# Nanobody design review: an AtuA-like ferredoxin-fold domain

The target was a bacterial AtuA-like ferredoxin-fold domain-containing protein. Its site combined helical surfaces with neighboring loops.

Target sequence: MKKLYDIAHSRAGDKGNTLMLSLIPYNEQDYQLLCEKITAEKVKKHLEGIVEGKVIRYELPNISALQFVCYNAMGGGVTTSLSIDTHGKSLSYALLEMKVDM

Starting nanobody: QVQLQESGGGLVQAGGSLRLSCAASGSTFNIIVTGWYRQAPGKEREFVAGINSRGIIDYADSVKGRFTISRDNDTVYLQMNSLKPEDTAVYYCAALAWVLLGGRKLKNYWGQGTQVTVSS

Co-folded model of the target and the binder:
Amino acid sequence: MKKLYDIAHSRAGDKGNTLMLSLIPYNEQDYQLLCEKITAEKVKKHLEGIVEGKVIRYELPNISALQFVCYNAMGGGVTTSLSIDTHGKSLSYALLEMKVDM
Amino acid sequence: QVQLQESGGGLVQAGGSLRLSCAASGSTFNIIVTGWYRQAPGKEREFVAGINSRGIIDYADSVKGRFTISRDNDTVYLQMNSLKPEDTAVYYCAALAWVLLGGRKLKNYWGQGTQVTVSS
């Protein structure tokens, strides 16, 4: 069993309480595997506690990427979160800790 | 729950050094990233340095080359060299962790802070 950080990288961004996480495989051949295994439901469960709202997954096949838009995130319930993740890096690291059944 | 305890703050002259420590304890947990933040009076809390579970490190531009973050088991250190008066702040340890007791949830935890004062 592997972790996402073994096969992909991630970047995080935010706008207010909305967290945006990219997931981009190092090898494009793994894109379909990510689409199959890394669903919005699994990401929501994985980030439960910080992400209180829904997670919507967007597929960006032209660049072999997934993007997760996570609503009501960043703790505290304010539009300008002061969490440890104000720079977005901690939550991209958290996403990459997901296990992938390969 | 995770408890974070900072130590090592104090008064130092400009050009001097301090070493801060952050010890994590508590219930069963998996820490993803531990970091240092600081807040001077009247200013917003700002990121200083962080280290994740894989040993990847990041620094704020204002402290690069002067501060060094490291980890030994459950303790994270911040070595602060060449201190300047503008480094004067309360320094907070923070951690993003999965807390496993009572169901797995991702949470932020903050220490109480330790004062660092750099005199000219």

Structures and outcomes alike came from computed models of the interface, with nothing measured experimentally. Numbering runs sequentially along each chain rather than following an antibody scheme. Every substitution was made in the binder, on the best design so far, called the incumbent.

## Round 1: I56E

Ile56, in the binder's CDR2, only grazed target Tyr93. With I56E, the design was predicted to bind more tightly and became the incumbent. Glu56 was just as peripheral, although binder Val33 gained contact with Tyr93. The contacts offered little explanation for the improvement.

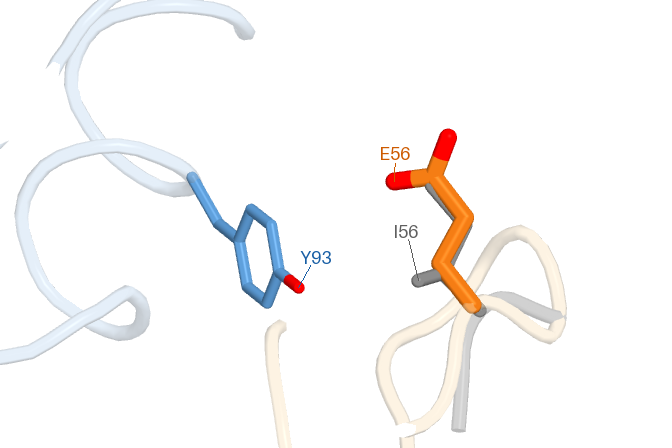
I56E near target Tyr93, with the old side chain gray, the new one orange and target residues blue. Throughout, dashed lines are the polar contacts of just the one model drawn; the text counts only contacts that most of the models share.

## Round 2: N52F and K105R

Binder Asn52 in CDR2 rested against target Tyr93, while Lys105 in CDR3 brushed target Glu48 and Gly49. Predicted affinity rose, and both substitutions were kept.

In a shifted pose, Phe52 spanned target Lys89, Ser90 and Tyr93, and Arg105 formed a salt bridge with target Glu52. Binder Glu56 now paired with Lys89 and hydrogen-bonded to Tyr93. Broader aromatic packing and the new charge pairs could both have contributed.

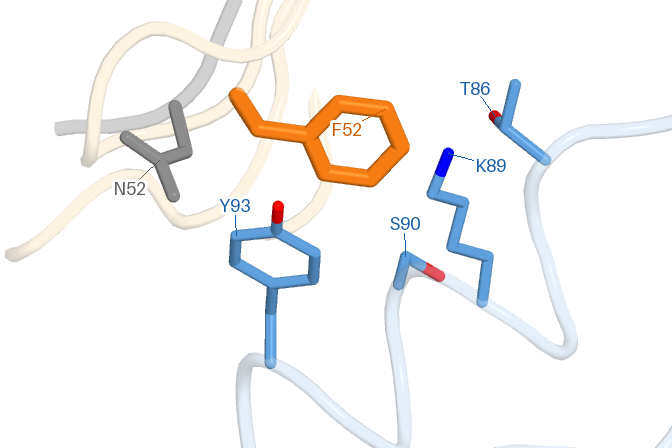
N52F beside target Thr86, Lys89, Ser90 and Tyr93.

## Round 3: E56I

Binder Glu56 held a salt bridge to target Lys89 and both lay against and hydrogen-bonded to Tyr93. Restoring isoleucine gave a far poorer predicted binder, so glutamate stayed. Ile56 could make neither polar interaction and hardly reached Tyr93, suggesting that the carboxylate mattered considerably in this pose.

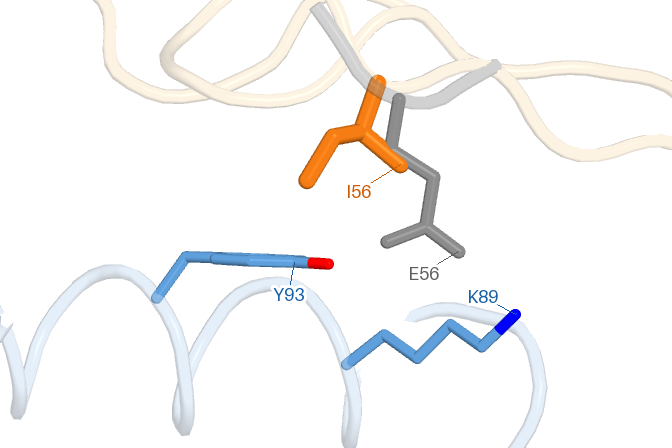
E56I beside target Lys89 and Tyr93.

## Round 4: F52T

The ring of binder Phe52 covered target Lys89, Ser90 and Tyr93. The threonine variant underperformed in silico and was dropped. Thr52 touched only Tyr93, the pose moved, and binder Glu56 lost its bridge to Lys89. Threonine was probably too short to cover this stretch of helix.

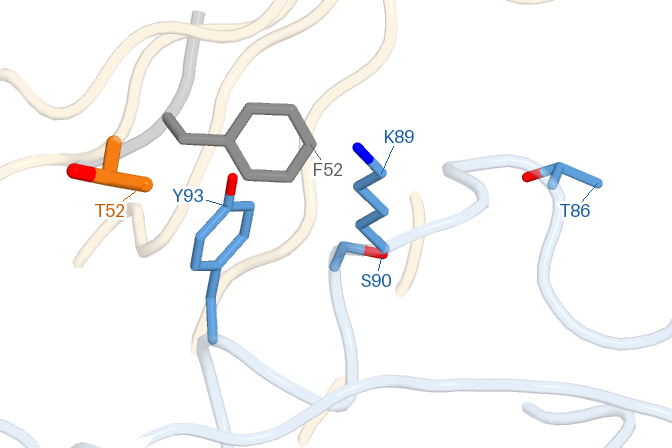
F52T with target Thr86, Lys89, Ser90 and Tyr93.

## Round 5: N30D and S53R

Binder Asn30 in CDR1 and Ser53 in CDR2 each made marginal contact with target Glu97. The pair produced a better predicted binder, which became the incumbent.

Asp30 had no steady target contact, while Arg53 formed a salt bridge with Glu97 despite lying near the like-charged target Lys3. That bridge was the likelier source of the gain, though neither substitution was tested alone.

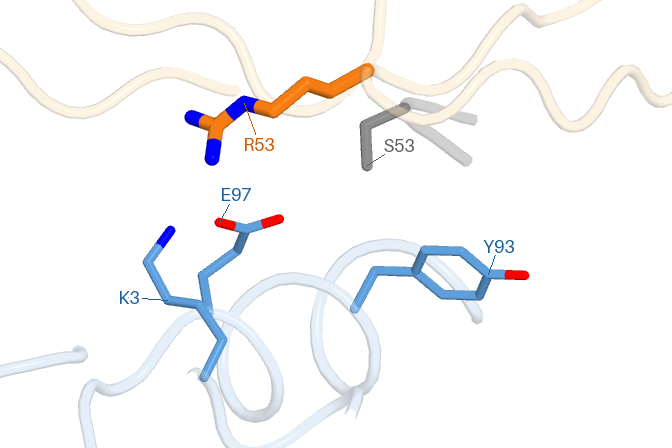
S53R near target Lys3, Tyr93 and Glu97.

## Round 6: V33T and L96V

Binder Val33 in CDR1 lay against target Ile84, and Leu96 in CDR3 contacted target Ile50, Ile84 and Ser90. Predicted affinity fell sharply, and neither change was kept.

Thr33 hydrogen-bonded to Ser90, and Val96 retained only Ser90, so both had left the target isoleucines. The binder's Glu56 also lost its salt bridge. A new hydrogen bond apparently could not make up for these losses.

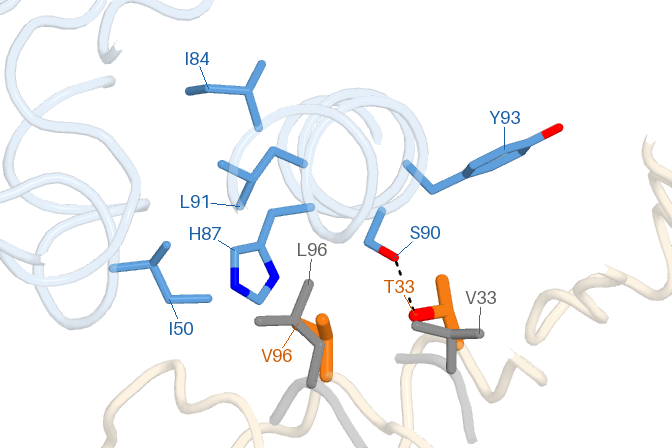
L96V and V33T among target Ile50, Ile84, His87, Ser90, Leu91 and Tyr93.

## Round 7: F52S and N108G

Binder Phe52 lay across target Lys89, Ser90 and Tyr93, while Asn108 in CDR3 hydrogen-bonded to the backbone of target Leu82. The variant was predicted to bind more weakly and was set aside.

Ser52 reached only Tyr93, and Gly108 had no side chain to make the hydrogen bond. Binder Glu56 again lost its bridge to Lys89. Either substitution could have been responsible.

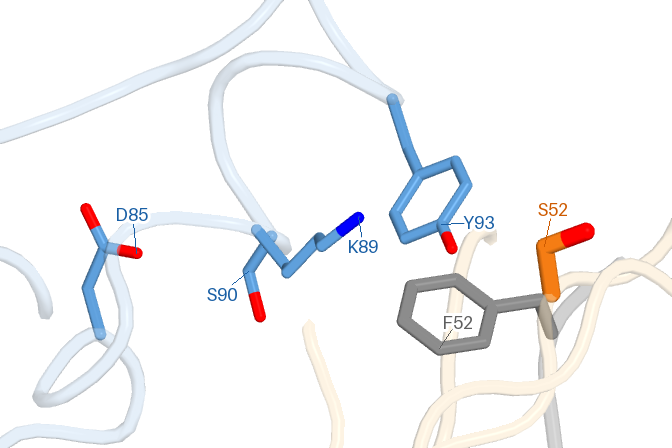
F52S near target Asp85, Lys89, Ser90 and Tyr93.

## Round 8: R54W

Binder Arg54 in CDR2 leaned on target Tyr5. Tryptophan was expected to hurt binding substantially, so arginine remained.

Trp54 settled against target Tyr93 instead, and binder Phe52 lost its contact there. Binder Trp98 also lost its hydrogen bond to the backbone of target His46. The bulky indole may have competed with Phe52 for the same tyrosine.

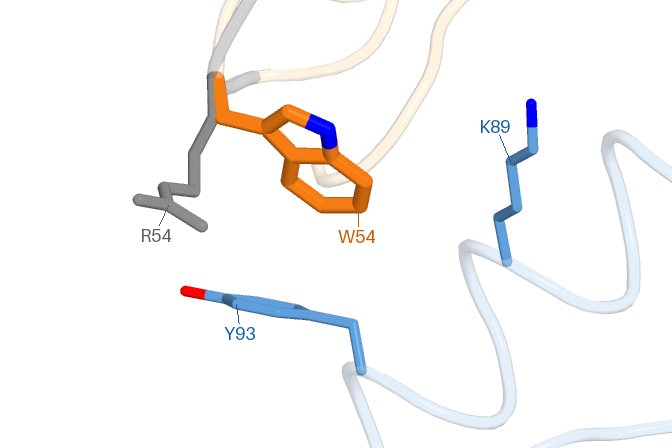
R54W near target Lys89 and Tyr93, with the old binder superimposed on the new pose.

## Round 9: D58N

Binder Asp58 in CDR2 formed a salt bridge with target Lys89. The asparagine variant was predicted to bind much more weakly and was rejected.

Asn58 scarcely contacted Lys89, and farther away, binder Trp98 and Leu106 lost hydrogen bonds to the backbone of target His46 and Ile50, respectively. Because asparagine is nearly the same size as aspartate, the lost charge was the probable cause.

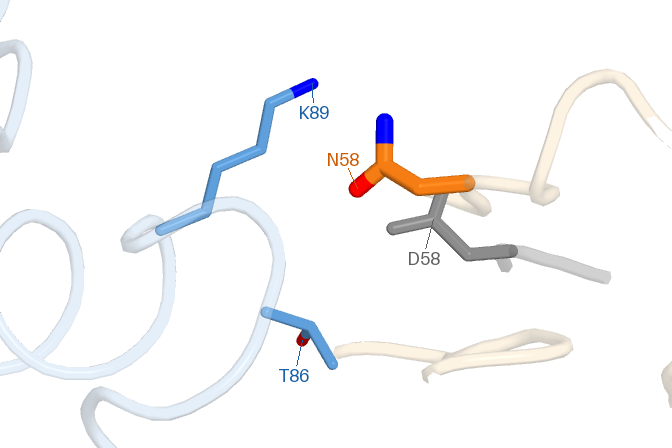
D58N beside target Thr86 and Lys89.

## Round 10: R105K and N108G

In this incumbent, binder Arg105 paired with target Glu48 and rested on Gly49, while Asn108 bonded to the backbone of target Leu82. The variant underperformed badly in silico, leaving the incumbent in place.

Lys105 kept the salt bridge but lost Gly49, and Gly108 merely skimmed target Val78 and Thr79. The pose shifted, separating binder Leu96 from target Ile50 and binder Trp98 from target Glu97. Preserving the charge did not suffice in this pair, possibly because CDR3 had lost its anchor at position 108.

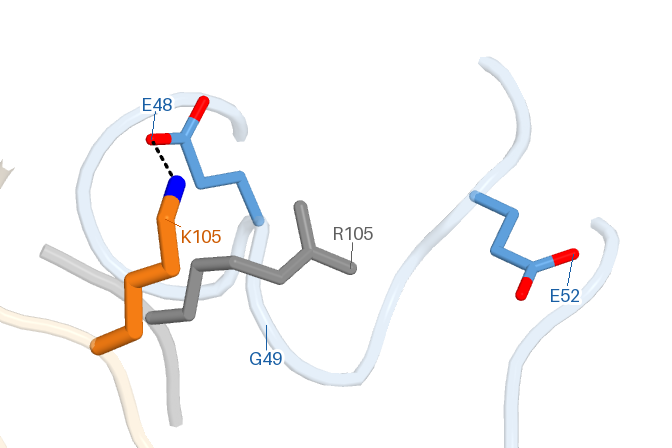
R105K near target Glu48, Gly49 and Glu52.

## Round 11: F52L and R54S

Binder Phe52 contacted target Lys89, Ser90 and Tyr93, and Arg54 contacted target Tyr5. The result was a much poorer predicted binder and was discarded.

Leu52 retained only Tyr93, Ser54 had no lasting contact, and several CDR3 contacts disappeared. Shrinking both CDR2 side chains probably removed support for the wider interface.

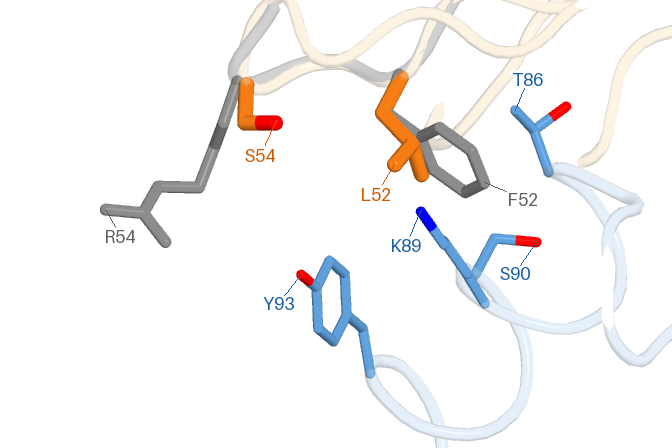
F52L and R54S near target Thr86, Lys89, Ser90 and Tyr93, with the old binder overlaid on the new pose.

## Round 12: F52L and L106Y

Binder Phe52 covered target Lys89, Ser90 and Tyr93. Leu106 in CDR3 nestled against target Leu47 and Ile50, and its backbone hydrogen-bonded to that of target Glu48 and Ile50. Predicted affinity dropped steeply, and the incumbent stood.

The complex could not be modelled with confidence, so no new contacts could be trusted. Tyrosine may have been too large for the leucine's place, but F52L confounded that reading.

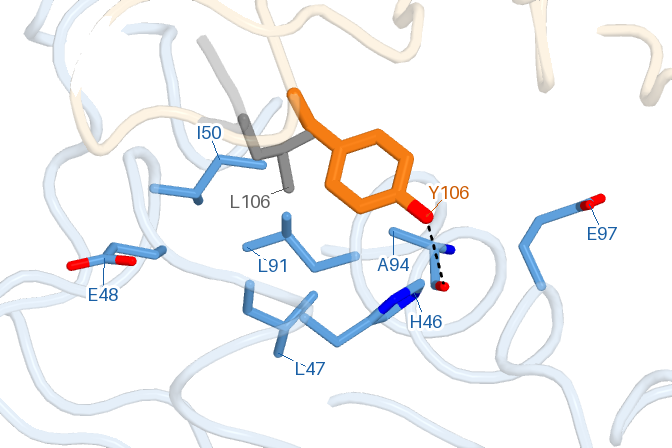
L106Y with target His46, Leu47, Glu48, Ile50, Leu91, Ala94 and Glu97.

## Round 13: F52I

Binder Phe52 again started against target Lys89, Ser90 and Tyr93. Isoleucine was expected to hurt binding and was not adopted. Like the other non-aromatic residues seen here, Ile52 reached only Tyr93. Hydrophobicity alone seemed insufficient without the ring's breadth.

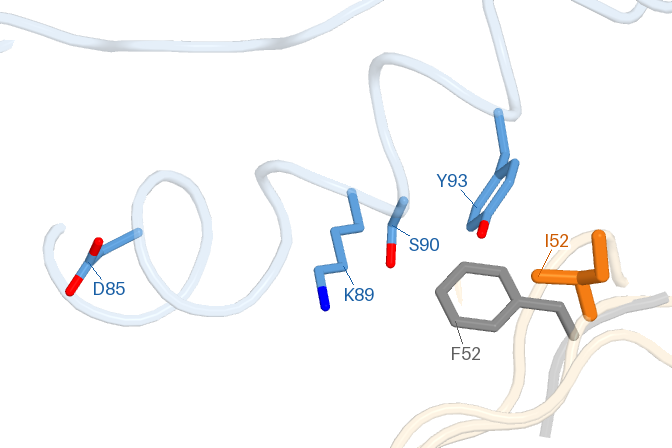
F52I beside target Asp85, Lys89, Ser90 and Tyr93.

## Round 14: E56L and R105S

Binder Glu56 engaged target Lys89 and Tyr93, while Arg105 engaged target Glu48 and Gly49. The variant was predicted to bind far more weakly, so both charged residues stayed.

Leu56 lay against Tyr93 without polar bonds, and Ser105 hardly reached its former partners. Losing salt bridges in both CDR2 and CDR3 was the likely cause, consistent with the cost of E56I alone.

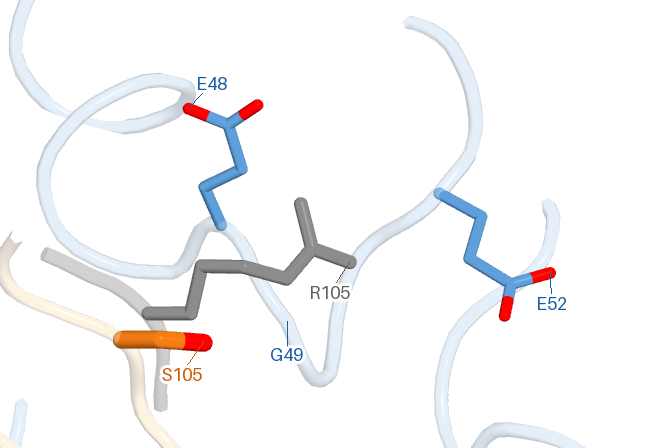
R105S near target Glu48, Gly49 and Glu52.

## Round 15: R53W and D58E

Binder Arg53 paired with target Glu97 near Lys3, and Asp58 paired with target Lys89. In silico, the variant underperformed by a wide margin and was dropped.

Trp53 found no stable partner. Glu58 kept the salt bridge, but binder Trp98 and Leu106 lost hydrogen bonds to target His46 and Ile50, respectively. The missing Glu97 bridge may have mattered, or the longer acid may have nudged the binder out of position.

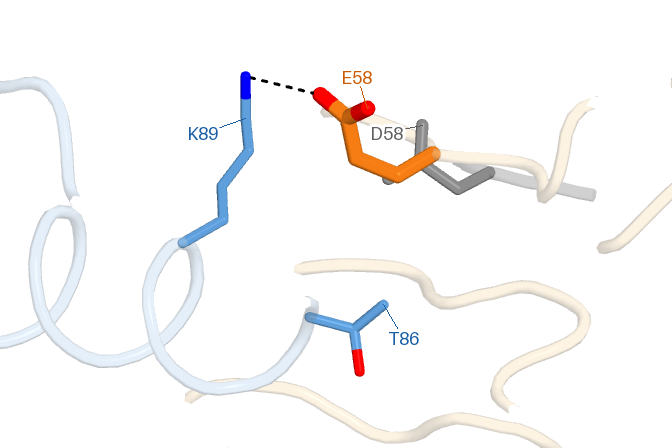
D58E beside target Thr86 and Lys89.

## Round 16: R54H and L96V

Binder Arg54 touched target Tyr5, and Leu96 touched target Ile50, Ile84 and Ser90. Predicted affinity fell greatly, and neither substitution was retained.

No reliable pose emerged, leaving the cause uncertain. Both positions had also been changed in earlier variants that fared poorly.

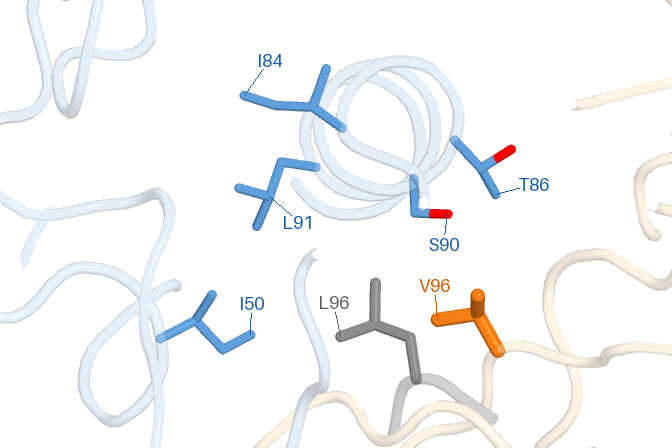
L96V among target Ile50, Ile84, Thr86, Ser90 and Leu91.

## The final design

The overall best was the round 5 design, carrying N30D, N52F, S53R, I56E and K105R. It was a far better predicted binder than the start, with a confidently modelled interface.

Final sequence: QVQLQESGGGLVQAGGSLRLSCAASGSTFDIIVTGWYRQAPGKEREFVAGIFRRGEIDYADSVKGRFTISRDNDTVYLQMNSLKPEDTAVYYCAALAWVLLGGRRLKNYWGQGTQVTVSS

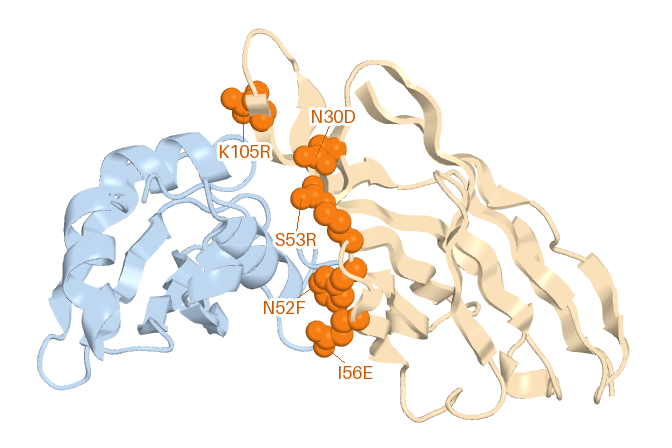
The final complex, with the target pale blue, the binder pale orange and side chains differing from the start as orange spheres.

## What the predictions favored

Along the target helix bearing Lys89 and Tyr93, the predictions favored phenylalanine at binder position 52, with Glu56 and Asp58 pairing with Lys89. They also preferred arginine to tryptophan at binder position 54, beside target Tyr5. Single substitutions supported each of these choices.

Paired substitutions gave less direct support for binder Arg53 facing target Glu97, Arg105 facing target Glu48, and Asn108 bonding to target Leu82. They likewise favored aliphatic binder residues Val33, Leu96 and Leu106 against the hydrophobic surface of target Leu47, Ile50 and Ile84. Binder Trp98 and the framework residues Tyr37 and Phe47 also contacted the target but were never varied.

The changes to avoid, according to the predictions, were removing either acid near target Lys89, replacing the ring of binder Phe52 with a smaller side chain, crowding target Tyr93 with another large aromatic, and probably shortening binder Leu96.